The target is leucyl/phenylalanyl-tRNA--protein transferase (aat) from Deinococcus radiodurans.

Target sequence: MLAHMPAARTFLQHPDPLTREIAEGYAGGSFLMDNGDGLRWYGVPGRALVPLTEDAGLHVARRMRRELKHFRPSVDLAFDEVIAGCRGHLPGSPERDGEWISDELVEIYQHLHTTGLAHSFEVWQGDELAGGVLGLALGGAFIAESKFHRLTNGSKAALIHLAEHLDRQGFALLDAQIQNPHLATLGVYEVTDKEYRRLLRRALALDVEL

Starting antibody Fv, numbered sequentially along each chain: VH: QVQLQESGPGLVKPSQTLSLTCSFSGFSLSTEGVGVGWIRQPSGKGLEWLAYIYWEDTKSYNPSLKSRLTISKDTSKNQVSLKITSVTAADTAVYFCARDLEYHFRGWPEFDYWGQGTLVTVSS VL: DIQMTQSTSSLSASVGDRVTITCRASQGISNYLSWYQQKPGKAVKLLIYRASKLQSGVPSRFSGSGSGTDYTLTISSLQQEDFATYFCQQYYKWPYTFGQGTKLEIK

Predicted starting complex, target first:
């Protein structure tokens, strides 16, 4: 019989110190980056959240809805390739000057993948990896760290498929950290840091799996 | 090799529609993550963003001007157009187009390549 | 909205001078700041992003620094082609906003 703990407590109480430290930082509303002067914890006054459904505000144009059918989603099938794509290191991926995912962060994500905190979400066309999202799953919150495409619309398809997958799995929160004009066209919205922490606390209490 | 260039009428009379074209090379608006934005600078004043258009034809408008703005693209011609209706003297400015790359969650400089700008004067 | 202020609108200098241009945000922006160079009739050029990172193709005499609310652009040895207007932009919170610009003129 499995002694089941809510997924967030699994990581906040994890025997691995690195997994516990990272989970604590994200549970507190921070996110990790390396902007060239080492790993630092960051926060923003307006946190960008992706609605999980069209009823909640996710905008999926009819043409894009039809295109989504050509992208087959998966979880954790190509973790190292998704990281490489997010760094601009795959053929067809855009080059990414000033990428914040340092070699040290790659090692951290690989480690967090072995302990179950870090995940990749993939979309495929045939046997080709078309795009993906790198992120952390902490209770009912998914923190989307980065995304990429190799094929046109692969990154957008990955984000939309991810939102719908999270909704089906009972997640409450898809976190994109920093708003921008293109994310706004998808219905991404900002909440205050105070409201984000309130929503995060509720999401962390959920017992869901990616 | 990335280049953008604005073209416009130079002089427009009040109440008319201002039409601008951005022609670019060295990239394509068919590429995911690529957008083009319009920015203006009135004489002696700061820069003001106007509108963005992205590769999948999604658009974002400055709310203070939204009712007067229309942005469109012709991907095959590598062109983006902006129209501003019912112009007044307040619309006199240098108008720029610039490339906006949207493939990060964690912030990226909004515009990495700009055109040289085109002056539009609204005068009777 | 986050207001960006460049308190100096115009600055005179000579070729070879070290020049510093400042930019202040109305709240902390965690180094999400870029610097642009603007010359009349020329394409605007991105110089610096993330407060201190040099854009590809920009000469190493340009550098950026700062944190929190206070940021600087430094030109270590001014060249003839560096006479231009320089403006900052924050991209910490949308809508992104610009400074008013600092015009760098020949003394």

Every structure and binding effect described here is predicted by computation, not measured.

Q: What does VH Tyr54His + VH Trp55Asp + VL Lys93Asp do to the starting design?

A: Computed binding goes down sharply, so the start remains the template, the best design so far. In CDR-H2, Tyr54 and Trp55 both rest against target His182 and hydrogen-bond to its backbone and to target Asn153, respectively. Lys93 in CDR-L3 only grazes target Pro45 and Glu190. The variant cannot be placed reliably, and this step cannot single out one substitution as the cause.

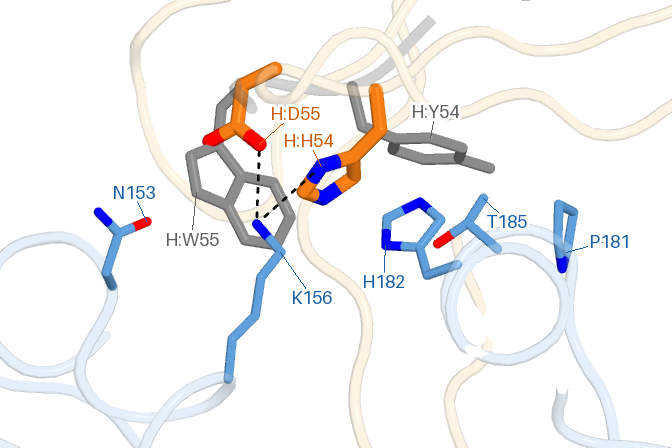
VH Tyr54His + VH Trp55Asp, with old side chains gray, new ones orange, and target Asn153, Pro181, His182 and their neighbours blue. The close-ups each come from a single predicted structure, whose polar contacts are dashed; some don't hold up in repeat predictions, and the text doesn't count them.

Q: What follows from reversing a CDR-H2 charge with VH Lys59Asp?

A: The variant is expected to be a much weaker binder and is set aside. Lys59 only brushes target Thr185, and the model gives no dependable arrangement with aspartate. The contacts do not explain so large a loss.

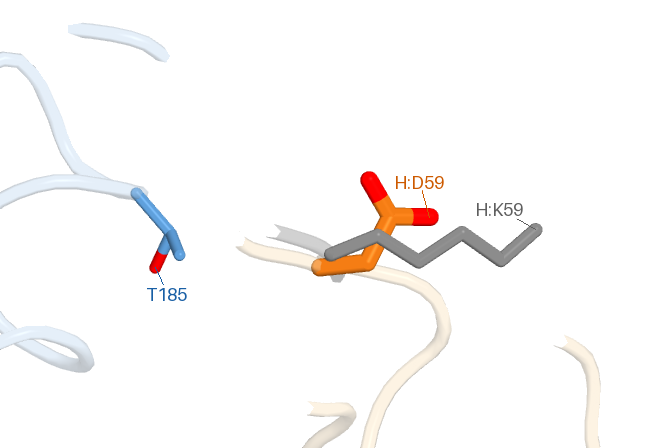
VH Lys59Asp beside target Thr185.

Q: How does VH Thr58Asp, one position earlier, fare?

A: The modelled interaction gets weaker, and the template stays. Thr58 lies against target Thr185. Aspartate keeps that contact, adds a hydrogen bond to it and forms a salt bridge with target Lys156. However, VH Glu102 loses target Asn180, VL Tyr32 loses target Ile178, and VH Lys73 comes near the similarly charged target Arg63. These costs may outweigh the local gains.

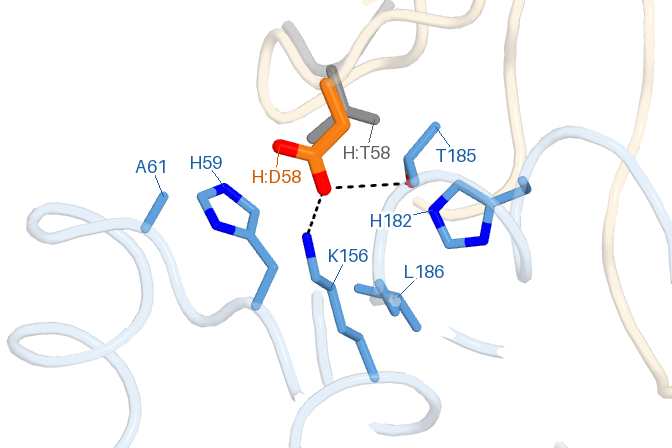
VH Thr58Asp among target residues including His59, Lys156 and Thr185.

Q: What is the effect of VH Tyr54Ser in CDR-H2?

A: It is predicted to diminish binding greatly, so tyrosine stays. The tyrosine ring covers target Pro181 and His182 while its hydroxyl reaches the His182 backbone. Serine also has a hydroxyl, but is probably too small for either job. No trustworthy structure of the complex emerges to confirm this.

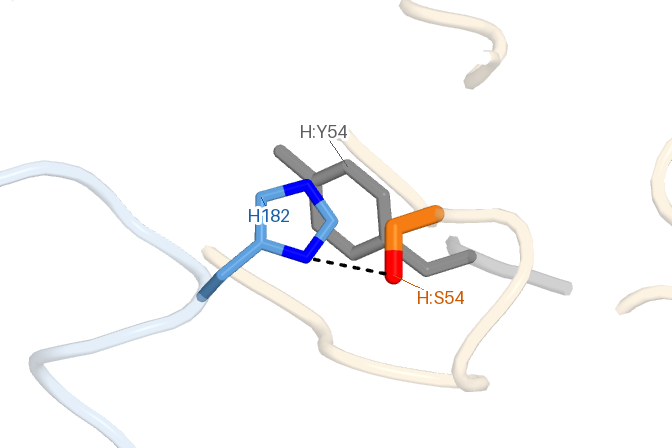
VH Tyr54Ser near target His182, with the old binder laid onto the new pose.

Q: What happens with VL Tyr96Ile in CDR-L3?

A: Computed binding goes down steeply, and the substitution is dropped. Tyr96 hydrogen-bonds to the backbone of target Gln179 and leans on target Asn180. Isoleucine has neither the hydroxyl nor the flat ring, a plausible cause, although the variant's position on the target is uncertain.

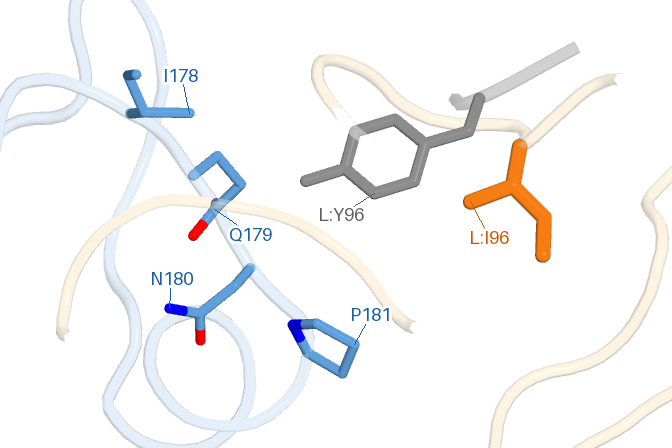
VL Tyr96Ile alongside target Ile178, Gln179, Asn180 and Pro181.

Q: How does VH Thr58Glu in CDR-H2 compare with the template?

A: It is predicted to boost binding greatly and becomes the new template. Glutamate keeps the contact with target Thr185, forms a salt bridge with target Lys156 and hydrogen-bonds to target His59. Aspartate makes that salt bridge too, so charge alone cannot account for the gain. Glutamate's extra methylene probably lets it reach both partners with less disturbance elsewhere.

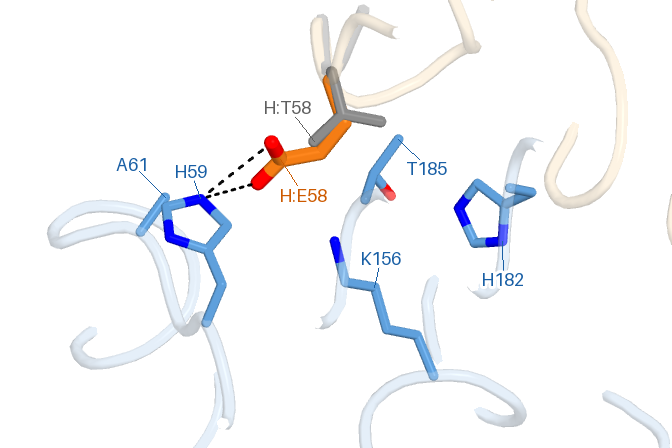
VH Thr58Glu with target His59, Lys156, Thr185 and nearby residues.

Q: What does VL Arg50Tyr do in CDR-L2?

A: Computed binding is about unchanged, and the template keeps arginine. Arg50 both touches and hydrogen-bonds to Asn35 in a target loop. Tyrosine still lies against it without the bond, while VH Tyr103 trades target Pro94 for Arg96 and Lys147. The bond to Asn35 thus appears dispensable, or can be offset.

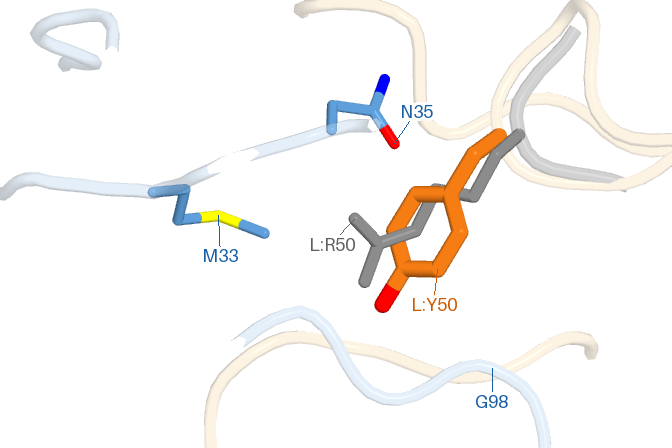
VL Arg50Tyr near target Met33, Asn35 and Gly98.

Q: And VL Arg50Gln at the same position?

A: The modelled interaction gets much weaker, leaving the template as it is. Glutamine can form hydrogen bonds, yet here it scarcely meets target Asn35. VL Trp94 also loses target Ala184. Giving up both the bond and close contact with Asn35 may contribute, though it hardly explains the size of the drop.

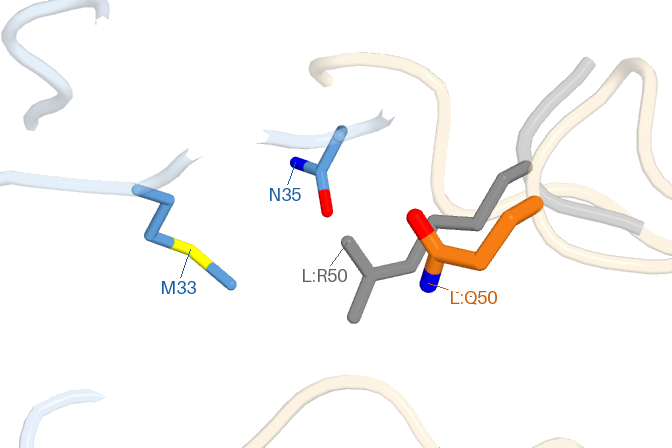
VL Arg50Gln with target Met33 and Asn35.

Q: What about the shorter amide, VL Arg50Asn?

A: This is expected to bind about as well as the template and is not carried forward. Like tyrosine, asparagine stays against target Asn35 without a hydrogen bond, while contacts elsewhere show both gains and losses. Staying in touch with Asn35 seems to matter more than length or positive charge.

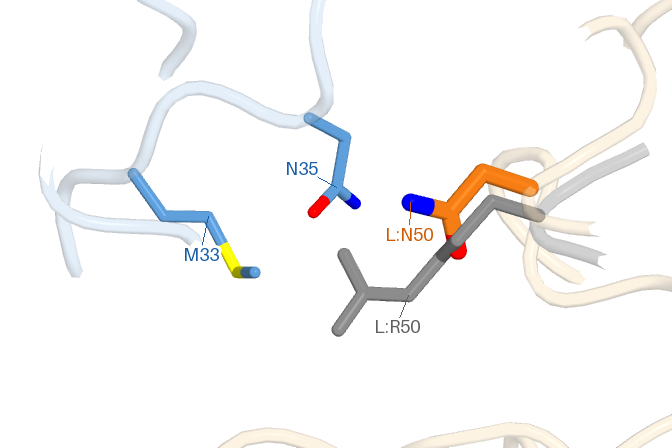
VL Arg50Asn beside target Met33 and Asn35.

Q: How does VL Arg50Lys fare?

A: Computed binding goes up slightly, and lysine joins VH Glu58 in the template. It keeps the positive charge and the hydrogen bond to target Asn35, without arginine's close packing. VH Tyr103 also gains contact with target Arg96. The slimmer side chain may supply the bond with an easier fit.

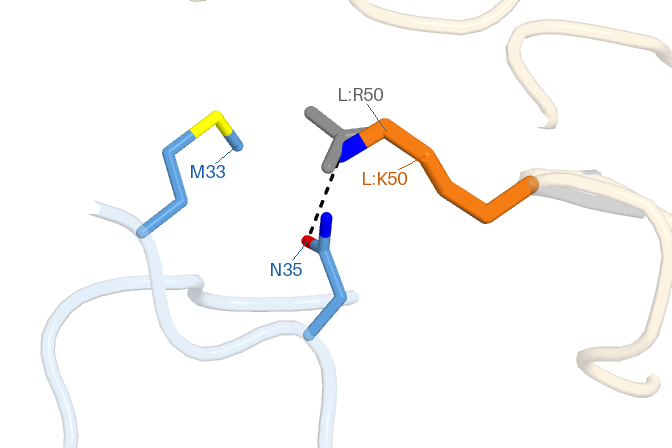
VL Arg50Lys next to target Met33 and Asn35.

Q: What comes of VH His104Asn in CDR-H3?

A: The modelled interaction holds roughly steady, so the template is unchanged. His104 only skims target Arg96, Trp100, Ser146, Lys147 and Asn180, and asparagine does the same. Neither polar side chain finds a firm partner, which probably explains why the exchange matters little.

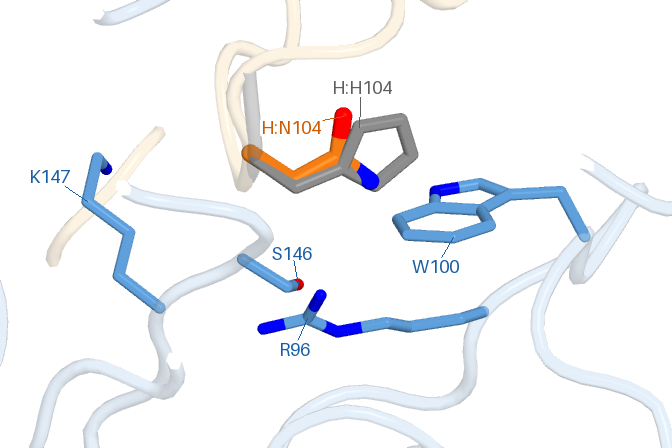
VH His104Asn among target Arg96, Trp100, Ser146 and Lys147.

Q: And VH His104Ser?

A: The variant is expected to be a slightly stronger binder and becomes the template. In place of histidine's glancing contacts, serine hydrogen-bonds to target Asp97, and its backbone bonds to target Asn180. VH Trp108 also settles against target Arg96, and VL Tyr49 against target Glu99. A small hydroxyl side chain may let the loop seat better than histidine or asparagine does.

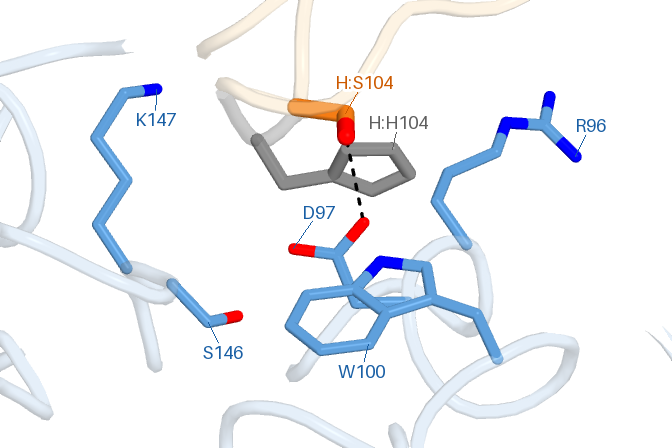
VH His104Ser with target Arg96, Asp97, Trp100, Ser146 and Lys147.

Q: What does VH Tyr54Thr do in CDR-H2?

A: It is predicted to diminish binding severely, and tyrosine is retained. In this template, Tyr54 spans target Pro181, His182 and Thr185 and bonds to the His182 backbone. Threonine hardly reaches that helical patch, and neighbouring VH Trp55 and Glu56 lose their hydrogen bonds to target Asn153 and His182, respectively. As with serine, a hydroxyl seems insufficient without the ring's surface and reach.

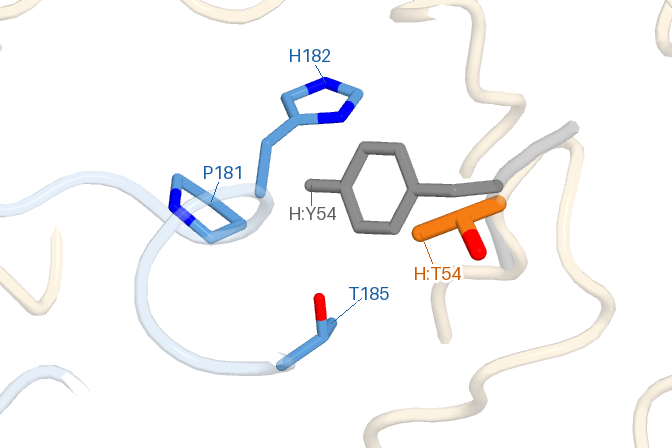
VH Tyr54Thr near target Pro181, His182 and Thr185.

Q: What is the effect of VH Phe105Glu in CDR-H3?

A: Computed binding goes down by a large margin, so phenylalanine stays. Phe105 sits in a largely nonpolar pocket formed by target Ala144, Ser146, Lys147, Leu159, Ala176 and Leu183. Glutamate instead makes a salt bridge with target Arg96 and hydrogen bonds to target Ser146 and the Lys147 backbone, while VH Glu102 loses target Asn180. The new polar bonds probably cannot repay the lost hydrophobic packing and the cost of stripping water from a charge.

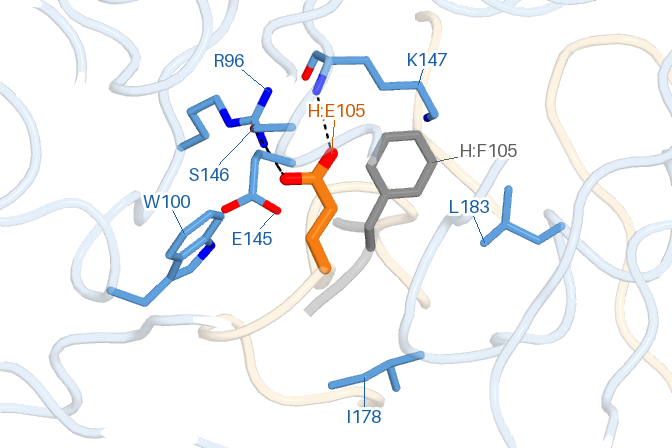
VH Phe105Glu among target residues including Arg96, Ser146, Lys147 and Leu183.

The best design overall carries VH Thr58Glu + VH His104Ser + VL Arg50Lys and is expected to be a much stronger binder than the start.

Its sequence: VH: QVQLQESGPGLVKPSQTLSLTCSFSGFSLSTEGVGVGWIRQPSGKGLEWLAYIYWEDEKSYNPSLKSRLTISKDTSKNQVSLKITSVTAADTAVYFCARDLEYSFRGWPEFDYWGQGTLVTVSS VL: DIQMTQSTSSLSASVGDRVTITCRASQGISNYLSWYQQKPGKAVKLLIYKASKLQSGVPSRFSGSGSGTDYTLTISSLQQEDFATYFCQQYYKWPYTFGQGTKLEIK

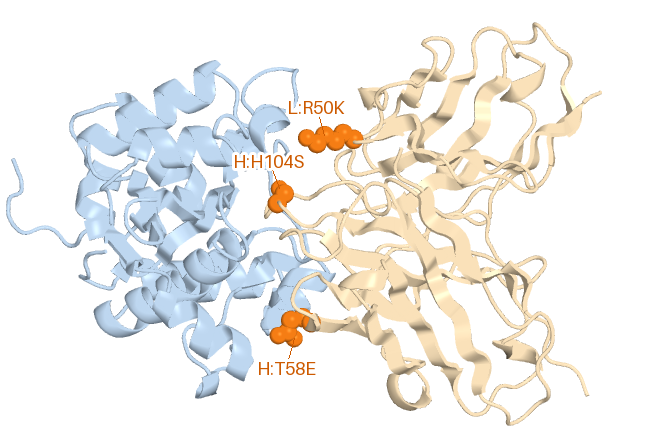
The whole final complex, with the target pale blue, the binder pale orange and side chains that differ from the start as orange spheres.

For this target, the predictions favor aromatic anchors: VH Phe105 in the nonpolar pocket, and VH Tyr54 and VL Tyr96 along target Gln179 to His182, where each combines packing with a bond to the backbone. VH Glu32 and Arg106 also make extensive modelled contacts, though no step tests them.

Around these anchors, the predictions favor glutamate at VH 58, long enough to join target His59 and Lys156. More mildly, they favor serine at VH 104, bonded to target Asp97, and lysine at VL 50, bonded to target Asn35. They argue against replacing the anchors with small, aliphatic or acidic side chains, against aspartate at VH 58 or 59, and against glutamine at VL 50. A new salt bridge alone does not ensure stronger predicted binding, especially when existing contacts are lost along the way.